# A nanobody against a YdhG-like domain

A histidine sits on a helix of the target, a YdhG-like domain-containing protein from Rhodobacterales, with an aspartate beside it and two leucines a turn away. The binder is a nanobody that reaches this site with its three CDR loops. All structures and outcomes here are computed, and none has been confirmed by experiment.

Target: MSEGVSSFADTQPMPDLPDDIQTQVKKWPAPAQAHFTALRGIVHEVAQRAEIGGLTETLKWGQPSWLPTRPRIGSTLRCDWHETAPQRLSLYVHCQTTLAETMRTLYPGAFAYEGNRALHLALDAPLPEATIDHCALLTLTYHRKSA

Starting nanobody: QVQLQESGGGLVQAGGSLRLSCAASGNVSKIFLTGWYRQAPGKERELVASILYNGVTNYADSVKGRFTISRDNAKNTVYLQMNSLKPEDTAVYYCAASSNYWILGLGRSESEYDYWGQGTQVTVSS

Predicted starting complex, target first:
């Protein structure tokens, strides 16, 4: 009896980075690019583990963004670096969700929080990968949270 | 369903050590948070330590520096290493688990836990 993988069609392989996102991210300083690369890996791994059925990567207002492809699964996570704050990388969640409030409650020291939407990361410190894994899970499954 | 079985309790002299184990069985892939609680006679049950799926831990102030929570995913077992034990640590110790990743208190509230073990007695003599 063969142990062959019979569900290859159910796996969502990590796609190549879209050209428009790559072009935008290449404008960022090297530390921001490194953080973005690590962040993207976590987001895709979380999306696969949470079985959200696909992840759409696009630019929103010039900012890389991740959203479940299927409706009513989760909320958008965005990432941006801007020259006015060159020492940080910013994550954004939708301001009308409870996501930023939830993350602040769970991880009050992990990010510099701004309002109900922004989580700021220092570029001179390691990416807090364990914390980001949970935050991505909350974001990408936001509309599934009470099954 | 998830079932939790504590072990490792017993009688120990003050200053000694014990390691408690919480073995999980059943639908263990659903476990997102595991915590240890304790209840001394006449007192309310209180959090001792908790560990999230991503390795984030929390400790009660009274045990920081003395107790360590850890997890062995291969054995589906969470441990509480208790060092420098004091008579005040005497209690029934309970393992608890949650399958909910929207855990705003990081396991500091009993209401966040879906499953509870039967408890194991720890007695620290002076």
């Amino acid at each position: 009896m063969s142990e062959g993988v019979s569900s290859f069609a159910d796996t969502q392989p990590m796609p190549d980075l879209p050209d428009d996102i790559q072009t935008q991210v290449k404008k960022w300083p090297a530390p921001a690019q490194a953080h973005f690369t690590a962040l993207r890996g976590i987001v895709h791994e979380v999306a696969q583990r949470a079985e959200i059925g696909g992840l759409t990567e696009t630019l929103k207002w010039g900012q890389p963004s991740w959203l479940p492809t299927r409706p009513r699964i989760g909320s958008t996570l965005r990432c941006d670096w801007h020259e006015t704050a060159p020492q940080r990388l910013s994550l954004y969640v939708h301001c009308q969700t409870t996501l930023a409030e939830t993350m602040r409650t769970l991880y009050p020291g992990a990010f510099a929080y701004e309002g109900n939407r922004a989580l700021h990361l220092a570029l001179d410190a390691p990416l807090p990968e364990a914390t980001i894994d949970h935050c991505a899970l909350l974001t990408l499954t936001y509309h599934r949270k009470s099954a | 369903q998830v079932q939790l079985q504590e072990s490792g309790g017993g009688l120990v002299q003050a200053g000694g050590s014990l390691r408690l184990s919480c073995a999980a069985s059943g639908n263990v892939s659903k476990i997102f948070l595991t915590g240890w609680y304790r209840q001394a006679p006449g007192k309310e049950r209180e959090l001792v330590a908790s560990i999230l799926y991503n390795g984030v831990t929390n400790y009660a102030d009274s045990v920081k520096g003395r107790f360590t929570i850890s997890r062995d995913n291969a054995k589906n077992t969470v441990y509480l290493q208790m060092n420098s034990l004091k008579p005040e640590d005497t209690a029934v110790y309970y393992c608890a688990a949650s399958s909910n990743y929207w855990i705003l208190g990081l396991g500091r509230s009993e209401s966040e836990y879906d499953y509870w073990g039967q408890g194991t007695q720890v007695t620290v003599s002076s």

Residues are numbered sequentially along each chain, not by an antibody scheme. Each round mutates the best design so far, initially the starting nanobody, and is compared with it.

## The loops around target His134

Round 1. What does Y53M/Y101H/L104I do to the interface?

Result: Computed binding goes down sharply. Binder Tyr53 in CDR2 and Tyr101 in CDR3 both start out hydrogen-bonded to target His134, while binder Leu104 rests on target Thr102. The variant has no reliable pose, so the loss cannot be traced to one mutation.

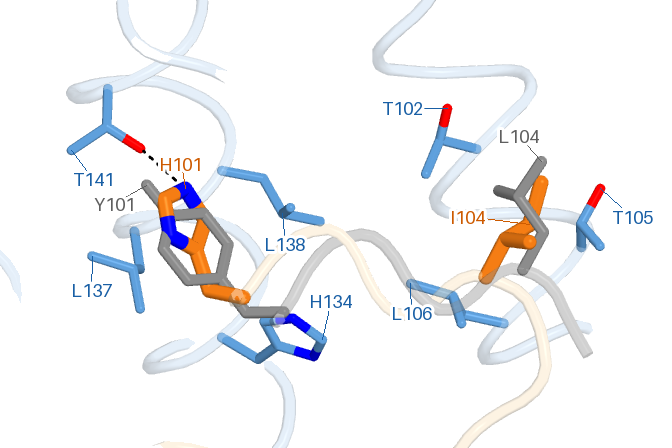
Y101H and L104I near target Thr102, His134 and Thr141, with old side chains gray, new ones orange and target residues blue. Only one of the repeated predictions is pictured each time, with dashes for its possible hydrogen bonds; a bond that most other predictions lack is treated as absent in the text.

Round 2. How does Y101V/W102D/I103L fare in CDR3?

Result: It underperforms badly in silico, and the pose shifts. Binder Val101 keeps only target Leu137, losing the tyrosine's hydrogen bonds. Binder Trp102 lay against target Thr102, Leu138, Tyr142 and Lys145, whereas aspartate merely grazes Leu138. A small, charged group probably suits that largely nonpolar surface poorly.

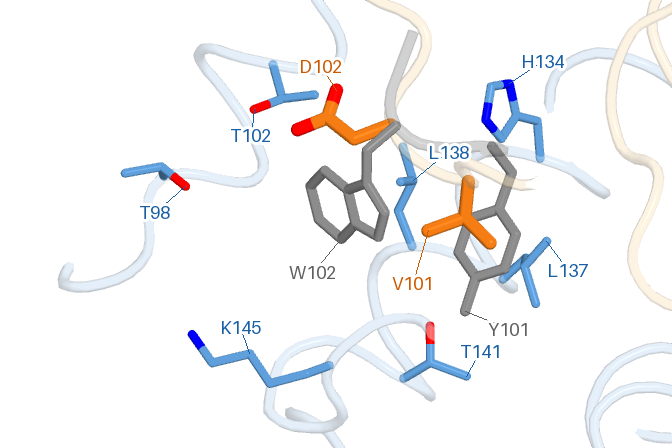
Y101V and W102D beside target Thr102, Leu137, Leu138 and Thr141.

Round 3. What follows from Y53H/V56I/L106S?

Result: The calculation strongly disfavors it. The mutations replace the binder's contacts with target Asp133 and His134, Tyr107, and Leu106, respectively. No dependable pose emerges to show what the new side chains do.

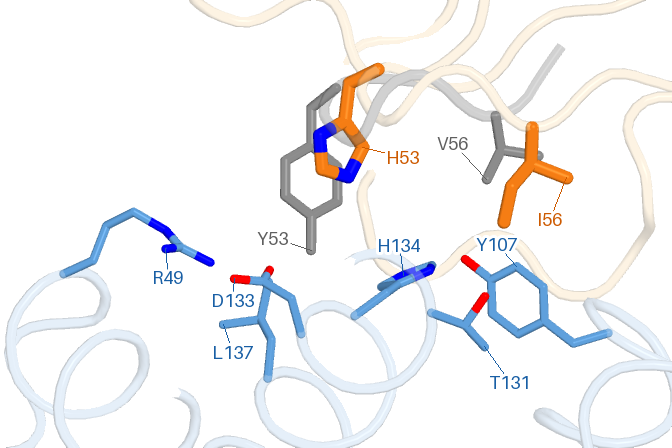
Y53H and V56I near target Tyr107, Asp133 and His134.

Round 4. What happens with F32L/N54Q/V56I, in CDR1 and CDR2?

Result: The modelled interaction gets weaker. Binder Leu32 loses the phenylalanine's contact with target Leu137. Binder Gln54 keeps the asparagine's hydrogen bond to the target's Ala130 backbone but not the one to Tyr107, and binder Tyr101 loses both its hydrogen bonds. These losses seem to outweigh the gains, including a salt bridge from binder Lys30 to target Glu51.

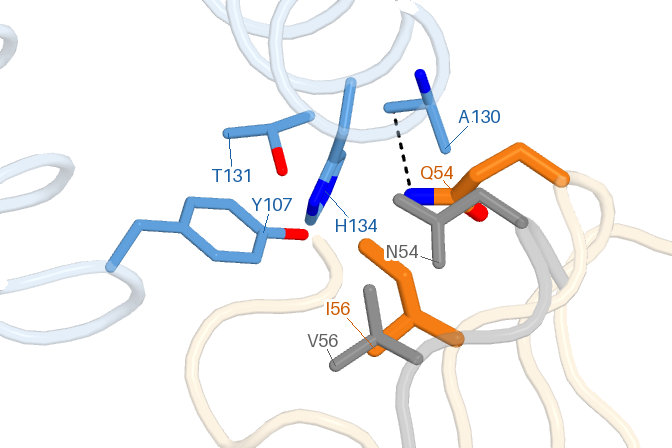
N54Q and V56I beside target Tyr107 and Ala130.

Round 5. How does the acidic pair Y53D/L104E perform?

Result: It is predicted to impair binding severely. No trustworthy pose is found. Binder Asp53 would face target Asp133, where the tyrosine formed a hydrogen bond, so repulsion may contribute, and binder Glu104 puts a charge where leucine met target Thr102.

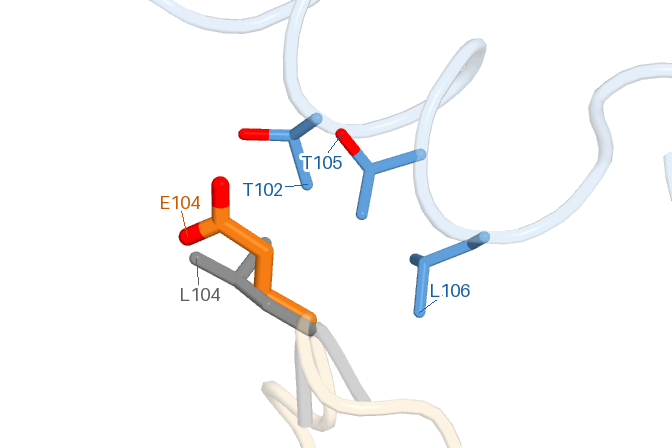
L104E near target Thr102 and Leu106, with the variant laid onto the earlier design's pose.

## The aromatic contacts of CDR2 and CDR3

Round 6. What is the effect of F32A/W102Y/L104M?

Result: Computed binding goes down. In a shifted pose, binder Tyr102 leaves target Leu138 and Tyr142 and hydrogen-bonds to the backbone of Arg144 and Lys145. Binder Ala32 and Met104 make little contact, and binder Tyr101 loses its hydrogen bonds. The new polar contacts apparently do not make up for this.

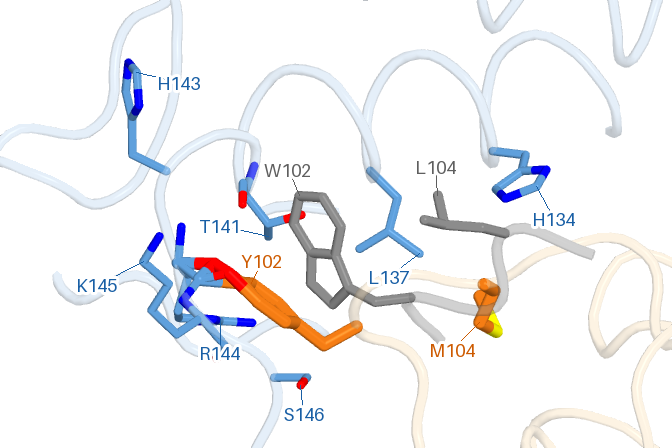
W102Y and L104M near target His134, Arg144 and Lys145, with the old binder laid onto the new pose.

Round 7. How does the aromatic exchange Y53F/Y101W turn out?

Result: The modelled interaction gets much weaker. Binder Trp101 preserves the hydrogen bonds to target His134 and Thr141 and reaches Ala50, though it loses Leu138. Binder Phe53 still lies on target His134 but no longer bonds to Asp133 or the His134 backbone, suggesting that the tyrosine hydroxyl matters.

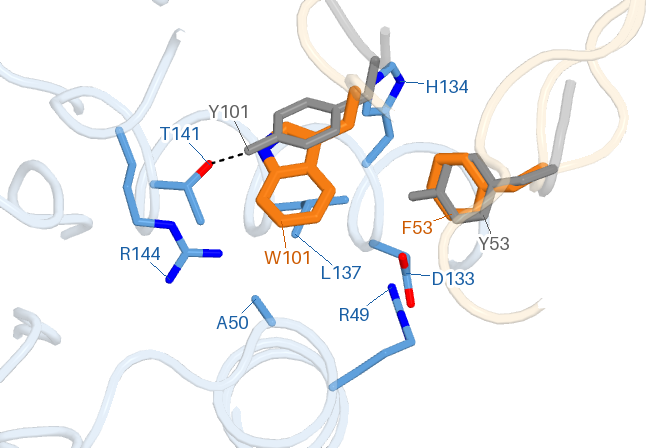
Y101W and Y53F among target Ala50, Asp133, His134 and Thr141.

Round 8. What about Y53F/L106A?

Result: It underperforms by a wide margin in silico. The binder gives up the same hydroxyl, along with the leucine that touched target Leu106. With the pose uncertain, their effects cannot be separated.

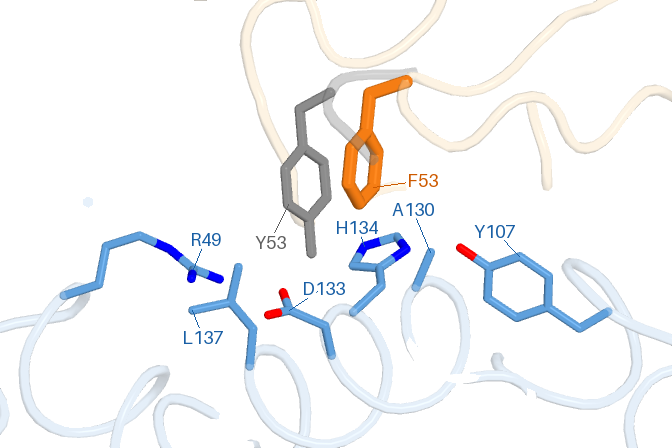
Y53F near target Asp133, His134 and Leu137.

Round 9. Where does V56R/W102I/I103M lead?

Result: Computed binding drops steeply, and no pose is convincing. The binder gains a charge where valine met target Tyr107, and isoleucine offers far less surface than the tryptophan that covered target Leu138 and Tyr142. Either could contribute.

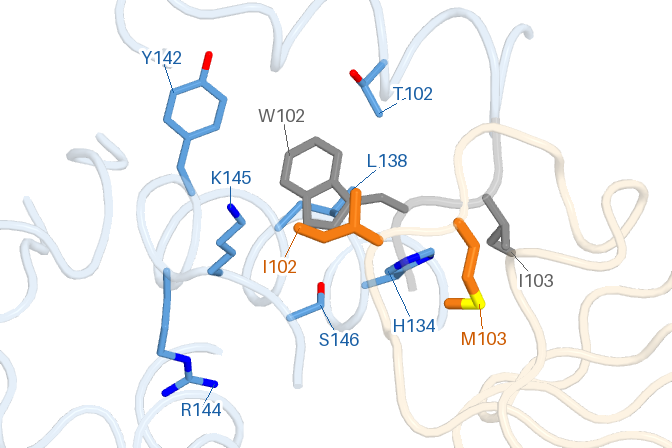
W102I and I103M near target Leu138 and Tyr142.

Round 10. How do the glutamines of L52Q/Y101Q/W102Q fare?

Result: They are heavily disfavored by the calculation. Binder position 52 remains peripheral, and binder Gln101 keeps a hydrogen bond to target Thr141. Binder Gln102 bonds to target His134 through its own backbone but retains only Leu138 of the tryptophan's contacts. The pose moves, and binder Asn54 loses its bond to target Tyr107. Flexible amides seem a poor substitute for these rings.

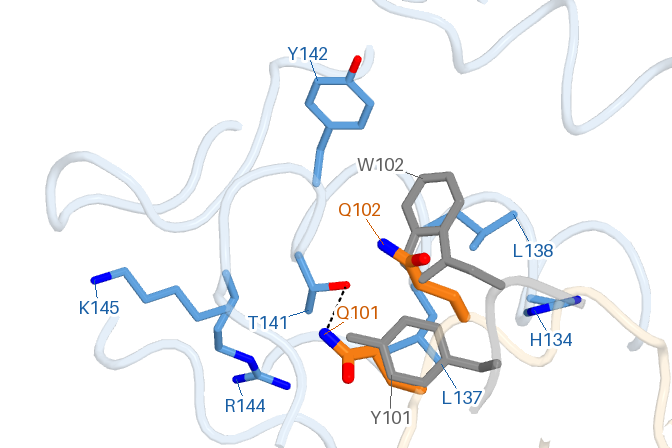
Y101Q and W102Q beside target His134, Leu138 and Thr141.

Round 11. What comes of Y53W/L104I?

Result: The pair is predicted to impair binding greatly. As the pose shifts, binder Trp53 leans on target Asp133 without the tyrosine's hydrogen bonds, and binder Ile104 has no lasting contact. A larger ring apparently cannot stand in for a well-placed hydroxyl.

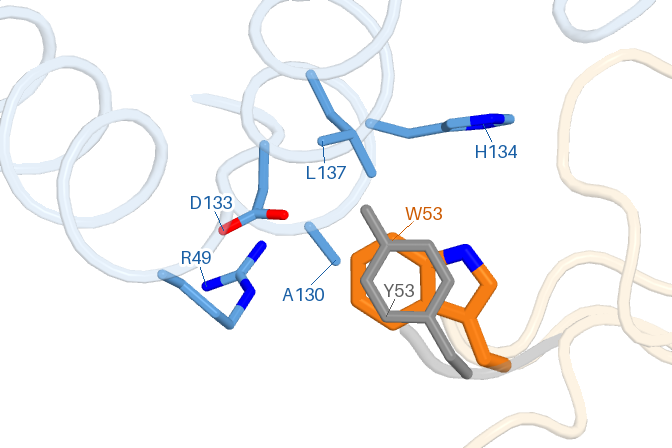
Y53W beside target Asp133 and His134.

Round 12. What does W102F/E110A change?

Result: The modelled interaction weakens greatly. Binder Phe102 keeps target Tyr142 and Lys145 but trades Thr102 and Leu138 for Thr141 and Arg144, and binder Tyr101 loses its hydrogen bonds. Binder position 110 has no steady contact before or after, so losing the tryptophan is the likelier cause.

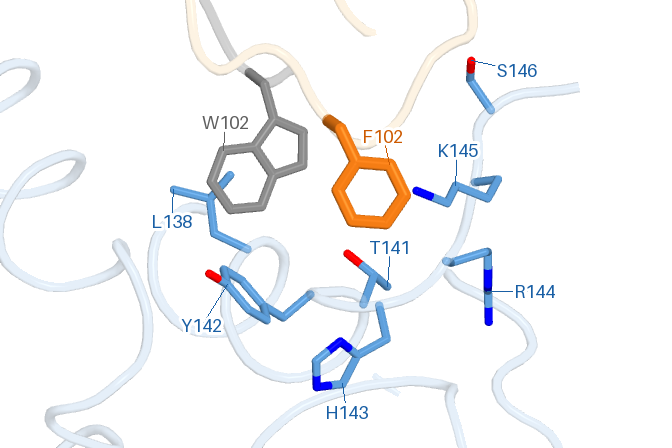
W102F beside target Leu138, Thr141, Tyr142 and Arg144.

Round 13. How does Y53T/I103T compare?

Result: It underperforms in silico. The pose shifts, and neither threonine holds on to the target. Binder Ile103 only brushed target Leu106, so the more probable cost is at binder position 53, where threonine's hydroxyl sits on a much shorter side chain.

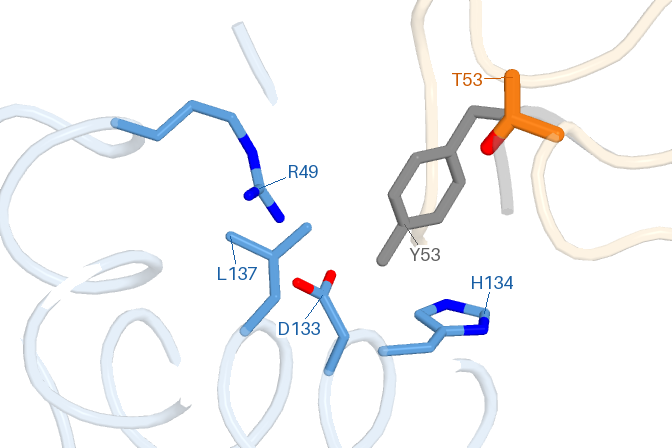
Y53T near target Asp133 and His134.

## The flanks at target Thr141 and Tyr107

Round 14. What does Y101R/I103V do?

Result: Computed binding goes up, and both mutations are carried forward. Binder Arg101 keeps the tyrosine's contacts with target His134, Leu137, Leu138 and Thr141, and adds hydrogen bonds to the backbone of Thr141 and Arg144. Its long stem can cover leucines while its tip donates to carbonyls. Binder Val103 stays marginal, so arginine probably drives the gain, although it is not tested alone.

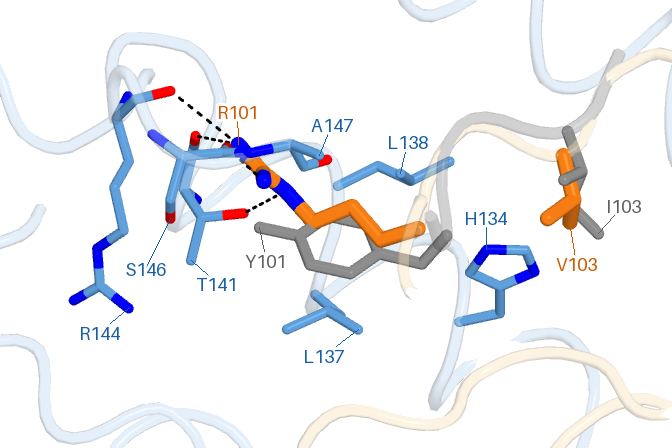
Y101R and I103V near target His134, Leu137, Thr141 and Arg144.

Round 15. What is the effect of V56F/L106W?

Result: It outperforms the best design so far in silico and takes its place. Binder Val56 had only a glancing contact with target Tyr107, whereas Phe56 lies against both Tyr107 and Ala130. Binder Trp106 keeps target Leu106 and also reaches Tyr107. The rings likely bury more of this patch, though their shares are unknown.

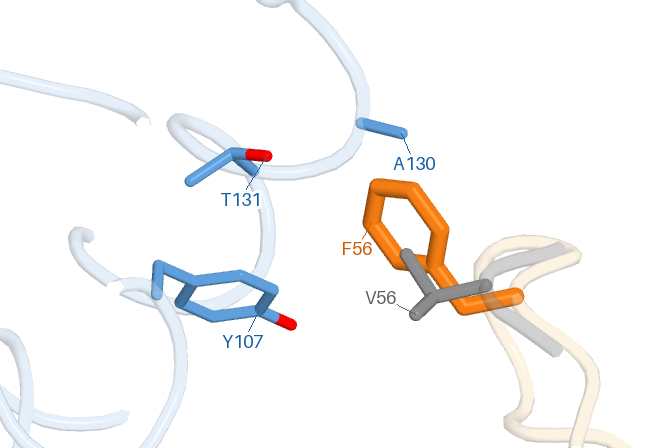
V56F beside target Tyr107 and Ala130.

Round 16. How does Y53G/F56L/S99T perform?

Result: The calculation disfavors it strongly, with no reliable pose. Glycine removes the binder side chain that engaged target Asp133, His134 and Leu137, a plausible cause. The binder also loses a ring beside target Tyr107, while its Ser99 scarcely touched the target.

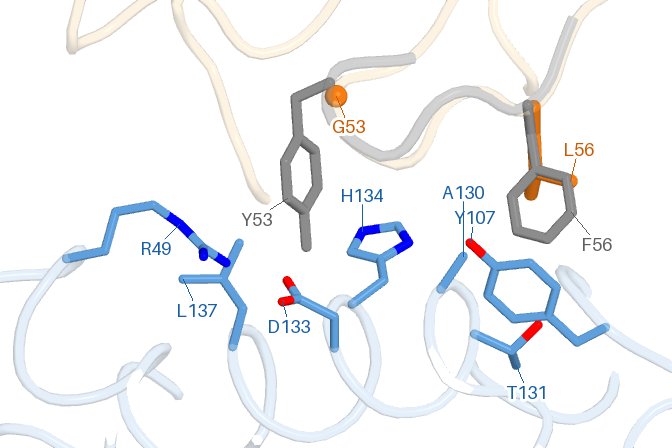
Y53G and F56L near target Tyr107, Asp133 and His134, with the variant laid onto the earlier design's pose.

Round 17. What happens with F32Y/S99K/V103T?

Result: The trio is predicted to improve binding and is carried forward. Binder Tyr32 still rests on target Leu137, and binder Lys99 and Thr103 remain at the fringe, so their own contacts do not explain the gain. It may be indirect: binder Lys30 forms a salt bridge with target Glu51, and binder Arg101 adds a hydrogen bond to the target's Ser146 backbone.

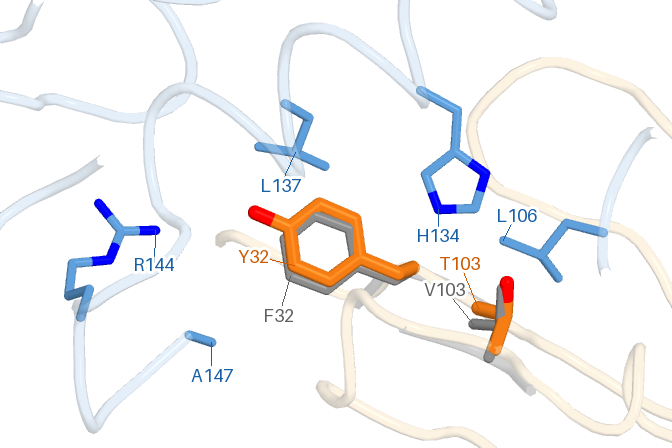
F32Y and V103T near target Leu106, His134 and Leu137.

Round 18. What follows from F56L/R101S?

Result: Computed binding falls sharply. Binder Leu56 retains target Tyr107 and Ala130, although binder Asn54 loses its bond to Tyr107. Binder Ser101 keeps only target Leu137 and none of the arginine's hydrogen bonds, which probably accounts for most of the drop.

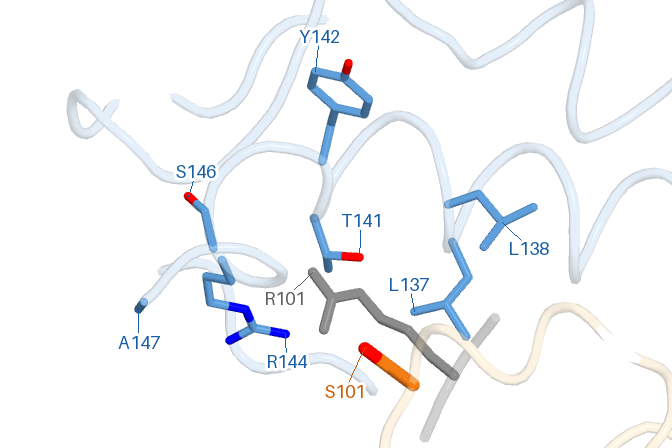
R101S near target Leu137, Thr141, Arg144 and Ser146.

## The whole interface

The best design overall is that of round 17, carrying F32Y/V56F/S99K/Y101R/I103T/L106W. It far outperforms the starting nanobody in silico, with a confidently predicted interface.

Final nanobody: QVQLQESGGGLVQAGGSLRLSCAASGNVSKIYLTGWYRQAPGKERELVASILYNGFTNYADSVKGRFTISRDNAKNTVYLQMNSLKPEDTAVYYCAASKNRWTLGWGRSESEYDYWGQGTQVTVSS

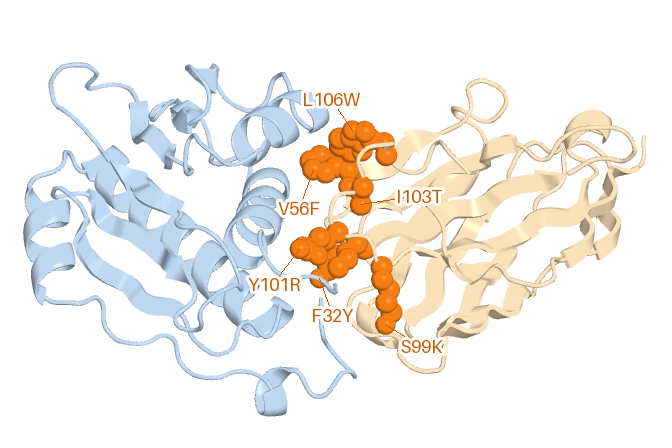
The final complex, with the target pale blue, the binder pale orange and side chains that differ from the start as orange spheres.

The predictions favor a core of binder Tyr53, Arg101 and Trp102. Tyr53 supplies a ring against target His134 and Leu137 and hydrogen bonds to Asp133 and His134. Arg101 combines a long nonpolar stem with donors that reach the target backbone at Thr141, Arg144 and Ser146. Trp102 covers target Leu99, Thr102, Leu138 and Tyr142.

Around that core, the calculation favors aromatics at binder positions 56 and 106 beside target Tyr107, and at position 32 on target Leu137. Binder Asn54 bridges target Tyr107 and Ala130, binder Leu104 meets target Leu106, and binder Lys30 pairs with target Glu51 despite lying near the like charge of Arg144. Binder position 103 appears tolerant.

The predictions argue against short side chains at binder position 101 and against replacing binder Tyr53 or Trp102, even with other aromatics. Every variant that replaces either residue has weaker computed binding, although each also carries other mutations.